# Changing a minibinder against FlgB

The target was the flagellar basal body rod protein FlgB from Verrucomicrobiota.

Target sequence: MELVASLFASDNYTAVKKMMDVSAMRHAAIASNLANVSTPGYKRVDLSKSFEDELKAQIQSRDADAVSAAVPRTEMDSLTPATRADGNNVQIDKELLALSTNTMNFDALTNFASGSLKQLKMAITGRPQ

Starting binder: MSYGEAIIKAVKKIKDKKALKEFLEVAKKHLKEFEKMYKEMGEDVKEYVDGAKELIKVIEEML

Predicted structure:
Amino acid sequence: MELVASLFASDNYTAVKKMMDVSAMRHAAIASNLANVSTPGYKRVDLSKSFEDELKAQIQSRDADAVSAAVPRTEMDSLTPATRADGNNVQIDKELLALSTNTMNFDALTNFASGSLKQLKMAITGRPQ
Amino acid sequence: MSYGEAIIKAVKKIKDKKALKEFLEVAKKHLKEFEKMYKEMGEDVKEYVDGAKELIKVIEEML
């Protein structure tokens, strides 16, 4: 939710589109984890924490060029304990919970962004929409 | 954009039908939200609408 609050700047359009890309990357990572639930030794992947922190800072500093150029990246999660003797650490129920959580956060973002984009269009055109 | 393509590639490898049904529900919900954003942002987000539609089609064929 903190990233959503930083979208009040004139760069809201760029940040909203980037956050849609980030949500898509998370869904792809979750799908990949679920595809590998039985793969020996597989370690789940997640959105890179360092990327998340970098993007958050860029949005808060209103650096639209940096936000536009940001490329989401994933990384292997070696910290989640293995659930299988072969080292696989995928837990289906936790992956499905992450899917639902990401979807709920995305819905909140799009609802908030619709209001912010309407206000931005009014500021640019000088007319109510 | 990559919303549809990356997710579809991974989803095609999912064997768990419960997980596929959950992704179907997510894709349907996202299509509704992307259509709202399309009204606001136009062509900049059309690829998300198209990707969600394709993802729905793919999952329904798998189920």
């Amino acid at each position: 939710m903190e990233l959503v609050a930083s979208l009040f700047a004139s760069d809201n359009y760029t940040a909203v589109k980037k956050m849609m890309d980030v949500s898509a990357m998370r869904h792809a990572a979750i799908a990949s984890n679920l595809a590998n639930v039985s793969t020996p030794g597989y370690k789940r992947v997640d959105l890179s924490k360092s990327f998340e922190d970098e993007l958050k800072a860029q949005i808060q500093s209103r650096d639209a060029d940096a936000v536009s150029a940001a490329v989401p990246r994933t990384e292997m999660d070696s910290l989640t304990p293995a659930t299988r003797a072969d080292g696989n650490n995928v837990q289906i129920d936790k992956e499905l919970l992450a899917l639902s959580t990401n979807t709920m956060n995305f819905d909140a973002l799009t609802n908030f962004a619709s209001g912010s984009l309407k206000q931005l269009k009014m500021a640019i055109t000088g007319r109510p929409q | 954009m990559s919303y549809g393509e990356a997710i579809i590639k991974a989803v095609k490898k999912i064997k768990d039908k419960k997980a596929l049904k959950e992704f179907l529900e997510v894709a349907k919900k996202h299509l509704k939200e992307f259509e709202k954003m399309y009204k606001e942002m136009g062509e900049d987000v059309k690829e998300y609408v198209d990707g969600a539609k394709e993802l729905i089609k793919v999952i329904e064929e798998m189920l």

All structures and binding outcomes here were computed by a model, and none was measured.

1. The thing to know about E22→R, in the binder's second helix, is that it strengthened the predicted interaction. Glutamate had rested against target L96. Arginine kept that contact, reached target L99 and hydrogen-bonded to target S100. Its long stem and polar tip probably suited a patch where leucines adjoin a hydroxyl group. This design became the reference, the best so far and the basis for further changes.

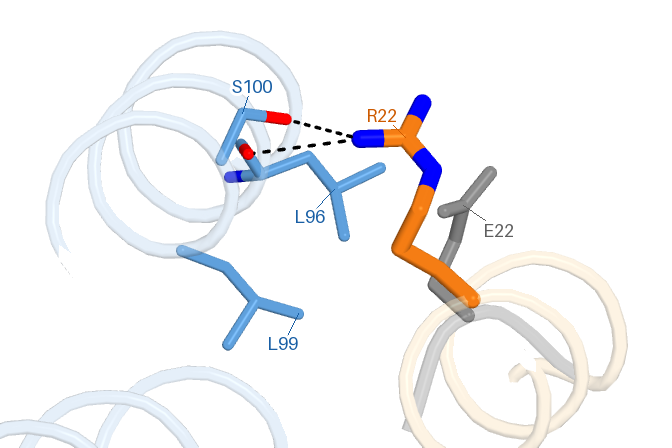
E22→R beside target L96, L99 and S100, with the old side chain gray, the new one orange and target residues blue. Only one of the repeated predictions is pictured each time, with dashes for its possible hydrogen bonds; a bond that most other predictions lack is treated as absent in the text.

2. Predicted affinity after A19→L, in the second helix, stood about level with that of the reference. Alanine already touched target L34, and the larger leucine found no additional partner. Contacts elsewhere slipped, including binder R22 against target L96. The extra bulk seemed to offer no net benefit, and A19 stayed.

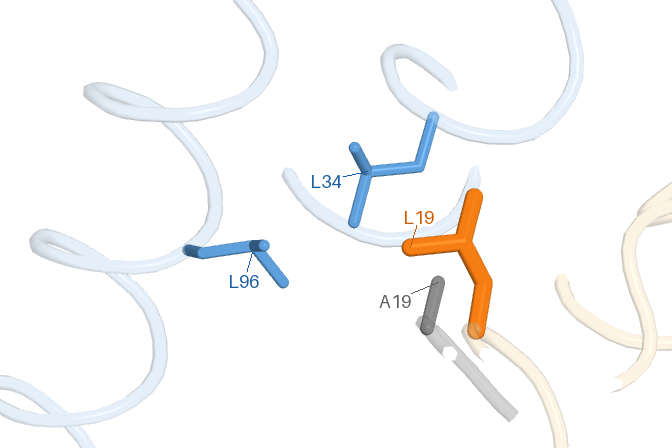
A19→L with target L34 and L96.

3. Per the model, K29→E with M41→K, both in the second helix, greatly impaired recognition of the target. Binder K29 had formed a salt bridge with target D107, while binder M41 had lain against target Y13, A113 and L117. The variant could not be placed reliably and was dropped. An acid facing D107, or a charge in a hydrophobic patch, could each have been responsible.

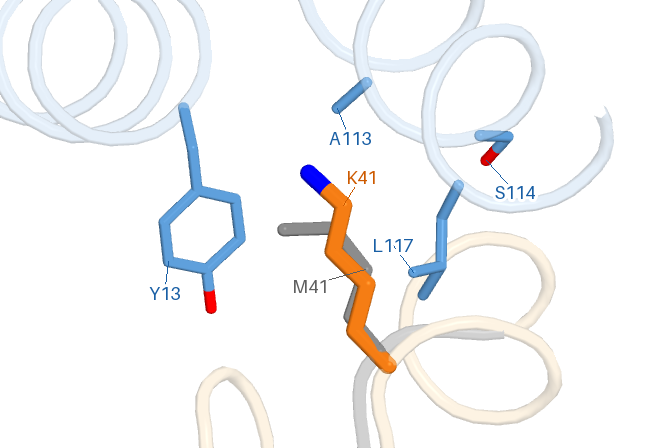
M41→K, overlaid on the earlier design's pose, with target Y13, A113, S114 and L117.

4. Pairing I7→M in the first helix with R22→L sharply weakened the predicted interaction. Methionine kept isoleucine's contacts with target H27 and A28 but lost A24. Leucine touched only target L99, giving up L96 and the hydrogen bond to S100, which its side chain cannot make. That loss plausibly contributed, although the changes were not separated. Neither was kept.

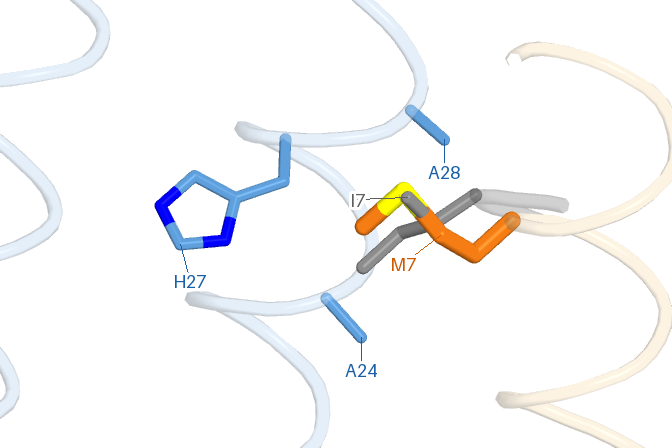
I7→M with target A24, H27 and A28.

5. Modelled affinity after A19→G fell far below that of the reference. The change removed the methyl group that had touched target L34, and no dependable bound arrangement emerged. Glycine also makes a backbone more flexible, so it may have unsettled the binder's second helix. Alanine was retained.

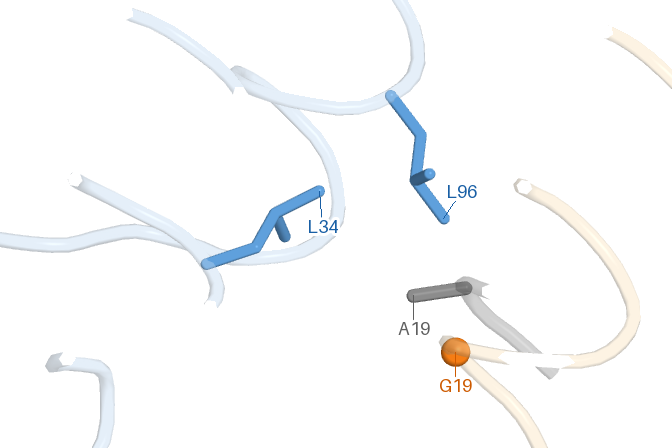
A19→G with target L34 and L96.

6. According to the model, I7→F with V26→L severely impaired recognition. Phenylalanine exchanged target A24 for A31, while leucine, in the second helix, exchanged target L99 for H27. Binder R22 also lost target L99. Both enlarged side chains now met target H27, which suggested crowding there, and the pair was discarded.

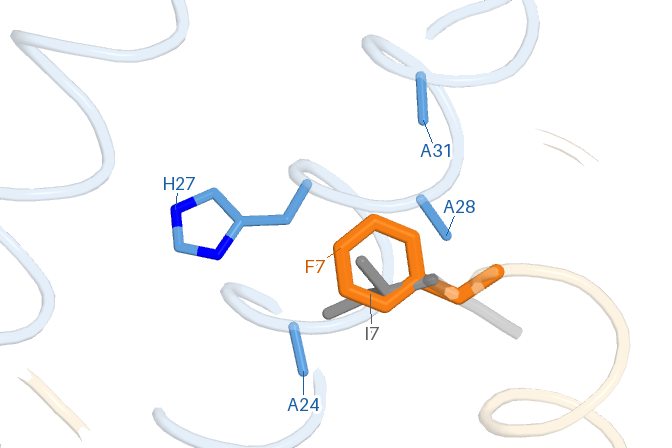
I7→F with target A24, H27, A28 and A31.

7. The main point about I7→E with I14→V is that the pair weakened the computed interaction. Valine, in the loop after the first helix, preserved the contacts with target A31, L34 and A35. Glutamate lost target A24 and brought a charge beside target H27 and A28 without forming a salt bridge, a possible cost. Farther away, binder D44 lost its hydrogen bond to target Y13. The reference stood.

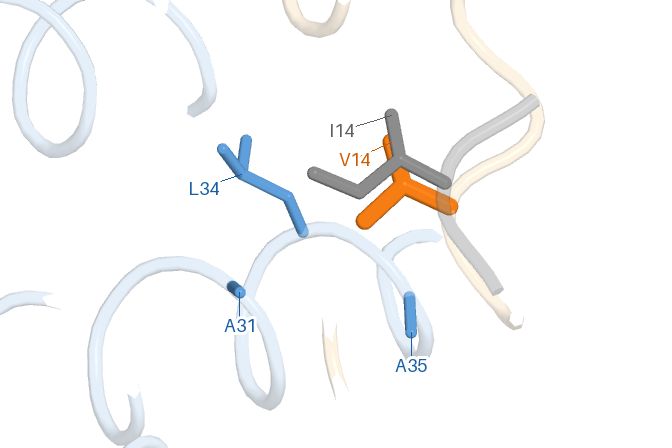
I14→V with target A31, L34 and A35.

8. Expected affinity after F23→I, in the second helix, lay far below that of the reference. The phenylalanine ring had spanned target I30, A31, L34 and L99, whereas isoleucine reached only L34. A shorter, branched side chain apparently could not fill this broad hydrophobic site, despite being hydrophobic itself. The change was rejected.

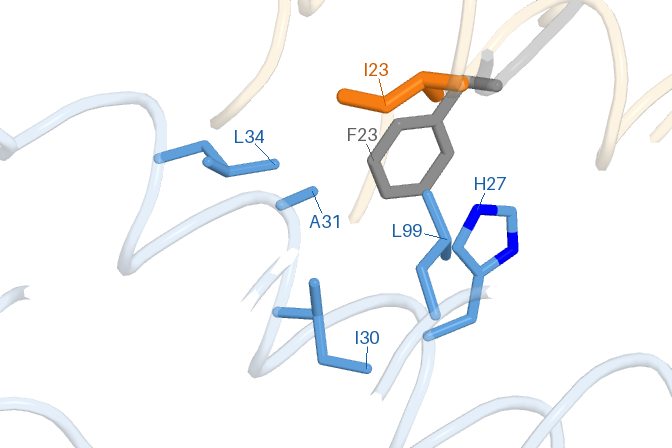
F23→I with target H27, I30, A31, L34 and L99.

9. Per the model, V26→I with M37→L, both in the second helix, probably left recognition intact. Isoleucine touched target L99 and T103 just as valine had. Leucine kept methionine's contacts with target M20 and T110 and added A113. Binder E47 gained a salt bridge to target K17 as binder D44 lost a hydrogen bond to it. These conservative swaps seemed tolerated together but were not carried forward.

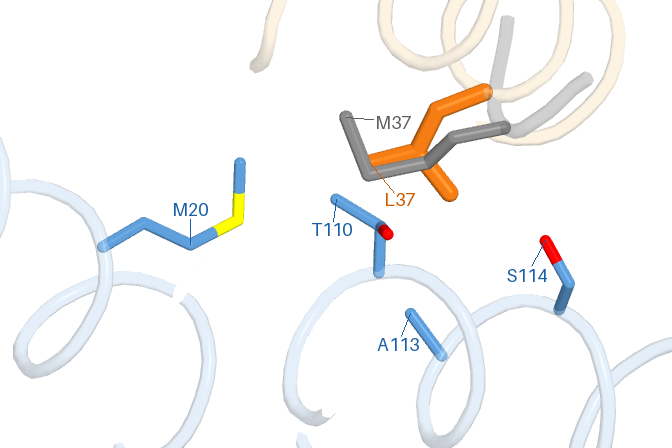
M37→L with target M20, T110, A113 and S114.

10. Combining I7→R with F23→L weakened the predicted interaction. Arginine lost target A24 but formed a hydrogen bond to target H27. Leucine held only target L99, abandoning the ring's contacts with I30, A31 and L34. As in round 8, a smaller side chain at binder position 23 covered less of the site, which may have outweighed the new bond. The reference was unchanged.

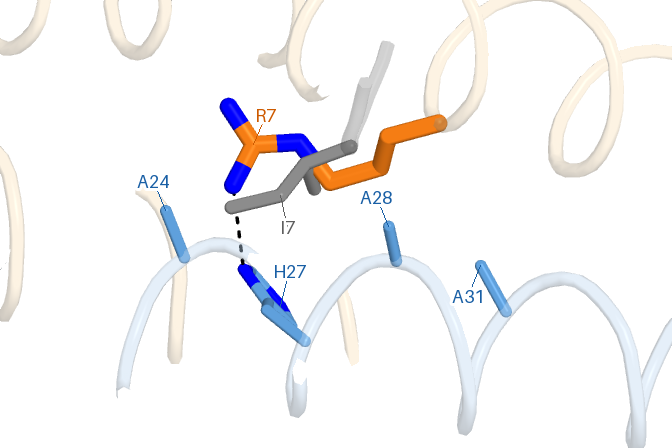
I7→R with target A24, H27, A28 and A31.

11. Predicted affinity after I7→A with F23→Y rose above that of the reference. Alanine still touched target H27 and A28. Tyrosine hydrogen-bonded to both the backbone and side chain of target H27 and lay against A31, L96 and L99, leaving I30 and L34. Binder R22 traded its bond to target S100 for a salt bridge with D93, while binder K29 lost its bridge to target D107. The small alanine may have made room for tyrosine's hydroxyl, but the gain belonged to the pair. This design, which retained R22, became the reference.

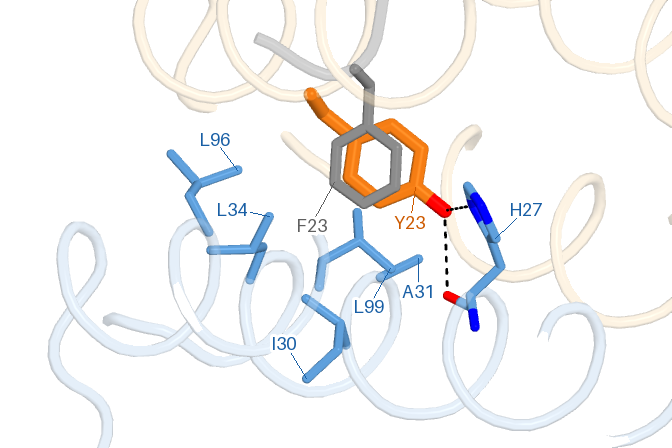
F23→Y with target H27, I30, A31, L34, L96 and L99.

12. In the model, E5→D in the first helix probably left recognition as it was. Neither side chain made lasting contact with the target, and the rest of the interface held. Shortening an acid while keeping its charge apparently mattered little here, and E5 stayed.

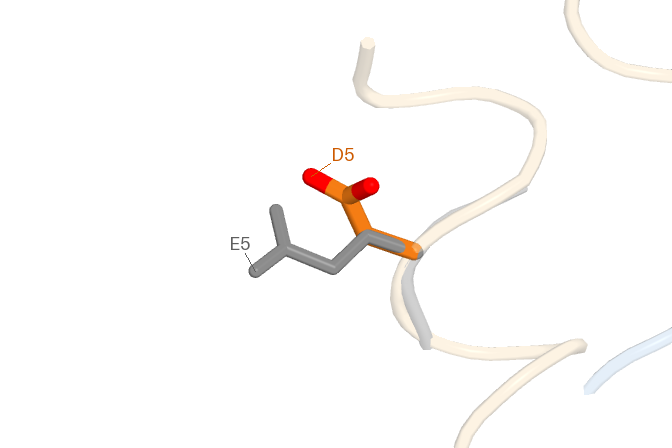
E5→D, with no target residue near enough to draw.

13. The effect of A7→I with M62→Q was to weaken the predicted interaction. Isoleucine touched target H27 and A28, as alanine had, and position 62, in the binder's third helix, had no stable target contact in either form. Elsewhere, binder R22 lost its salt bridge to target D93, and binder F34 left target M20. This round alone could not apportion the cost, and neither change was adopted.

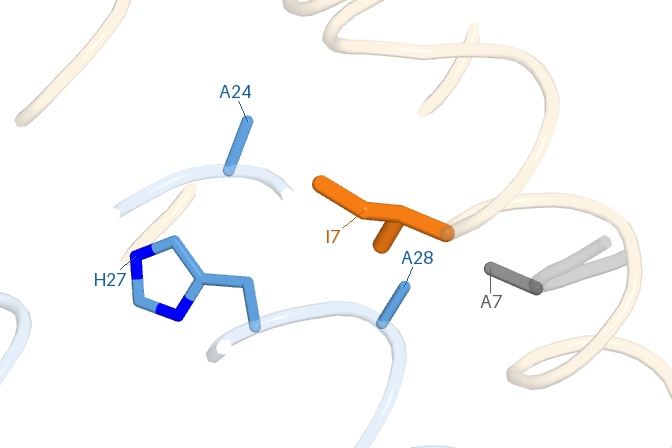
A7→I with target A24, H27 and A28.

14. Computed affinity after V49→I, in the third helix, stood below that of the reference. Neither residue steadily touched the target, and new contacts even appeared elsewhere, such as binder D16 against target I92. The contacts therefore did not explain the result, though the added bulk may have disturbed the binder's own packing. Valine remained.

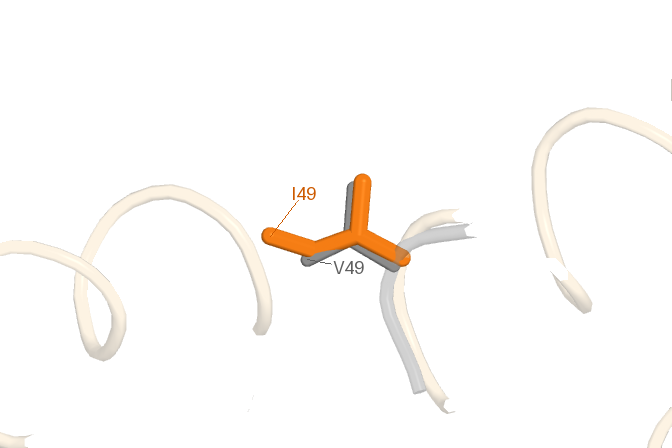
V49→I, with no target residue close enough to show.

15. Per the model, M62→Q alone probably impaired recognition. The position again stayed clear of the target, yet binder R22 lost its bridge to target D93 and binder H30 its hydrogen bond to target H27. Replacing a hydrophobic residue with a polar one may have shifted the binder's helices. The change was dropped, and it could by itself have accounted for round 13.

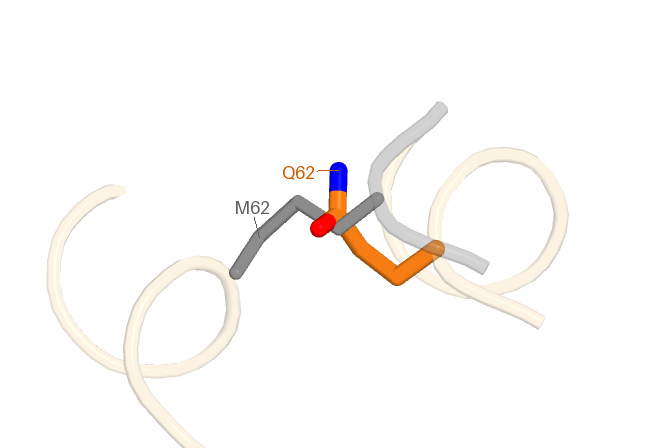
M62→Q, with no target residue within drawing range.

16. The thing to know about A19→L on the current reference is that it weakened the modelled interaction. Alanine had only grazed target I92 and L96, whereas leucine settled against L34 and L96. However, binder Y23 lost its bond to the backbone of target H27, and binder A7 and A10 lost target A28 and S32, respectively. Bulk tolerated in round 2 seemed to disturb the newer arrangement, so A19 stayed.

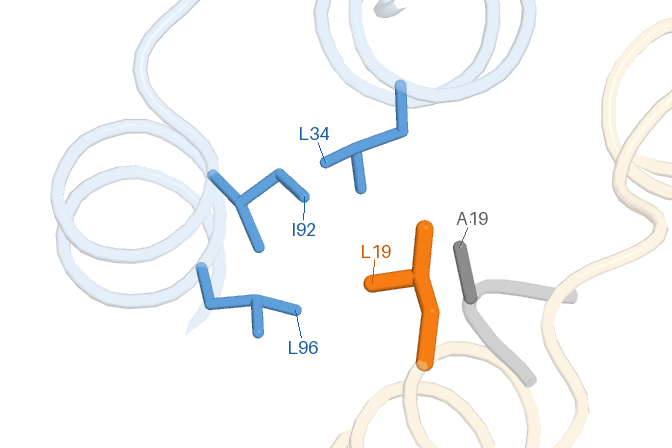
A19→L with target L34, I92 and L96.

17. Predicted affinity after V45→M, in the third helix, dropped far below that of the reference. Valine had rested on target M20, and methionine kept that contact while also reaching target K17. Nothing in the contacts accounted for so large a loss, though a long, flexible side chain may have fitted poorly where a compact one had sat. Valine was kept.

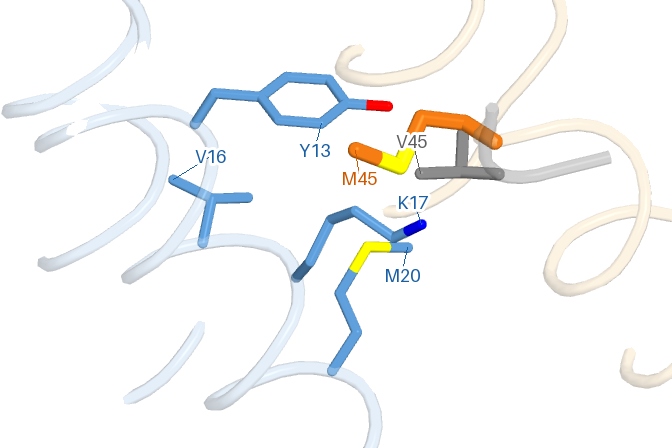
V45→M with target Y13, V16, K17 and M20.

18. By the model's estimate, A7→I with A52→S greatly impaired recognition. Isoleucine again added no partner beyond target H27 and A28, and neither residue at position 52, in the binder's third helix, held a target contact. Binder H30 lost its hydrogen bond to target H27, and binder Y48 no longer lay against target D21. Bulk at position 7, a polar serine within the helix bundle, or both may have been costly. The pair was discarded.

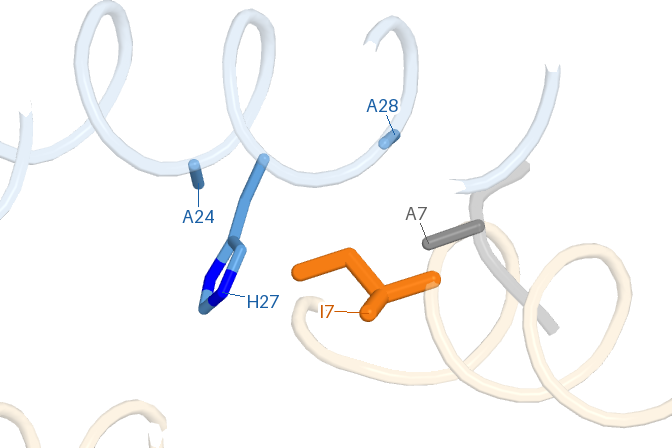
A7→I with target A24, H27 and A28.

19. On its own, A7→L sharply weakened the predicted interaction. Leucine met target H27 and A28 just as alanine had, but the wider interface shifted. Binder R22 lost its bridge to target D93, while binder K29 regained one with target D107. This isolated change suggested that, with Y23 present, binder position 7 had little room to spare. Alanine stayed.

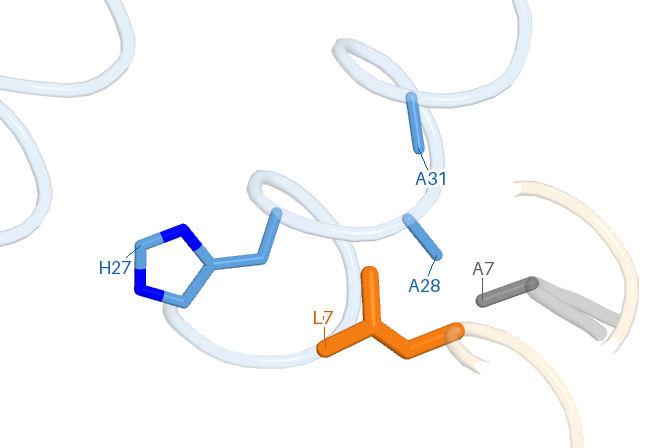
A7→L with target H27, A28 and A31.

The best design overall came from round 11 and carried I7→A, E22→R and F23→Y. Its predicted binding was far better than that of the starting binder, and its interface was modelled with confidence.

Final binder: MSYGEAAIKAVKKIKDKKALKRYLEVAKKHLKEFEKMYKEMGEDVKEYVDGAKELIKVIEEML

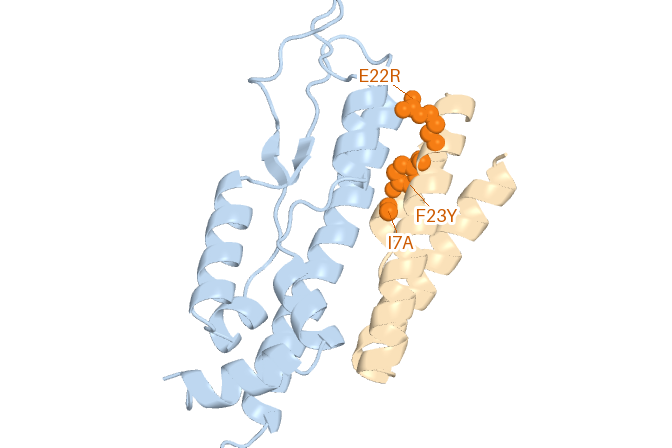
The whole final complex, with the target pale blue, the binder pale orange and the side chains from I7→A, E22→R and F23→Y as orange spheres.

Against FlgB, the predictions favored an aromatic ring at binder position 23, with tyrosine there and a small alanine at position 7 as the best combination tried. Target H27 lay at the center of this arrangement, hydrogen-bonded by binder Y23 and H30 and touched by binder A7 and L55. At binder position 22 they favored arginine, which could lie along target L96 while reaching a polar partner, target S100 or D93.

Mostly hydrophobic contacts carried the rest. Binder A10 and I14 covered the target helix around A31 to A35, and binder V26 met target L99. Binder F34, M37, V45 and Y48 surrounded target M20, with Y48 also bonding to target D21, while binder M41 lay against target Y13 and V16. Several of these positions were never varied, so their ideal side chains remained unknown.

The predictions disfavored isoleucine at binder position 23, glycine at 19, methionine at 45 and, once Y23 was present, leucine at 7 or 19. Reversing the charge at binder position 29 while adding one at 41 also fared badly. Even away from the interface they favored keeping binder V49 and M62, probably because those residues support the fold that presents the binding surface.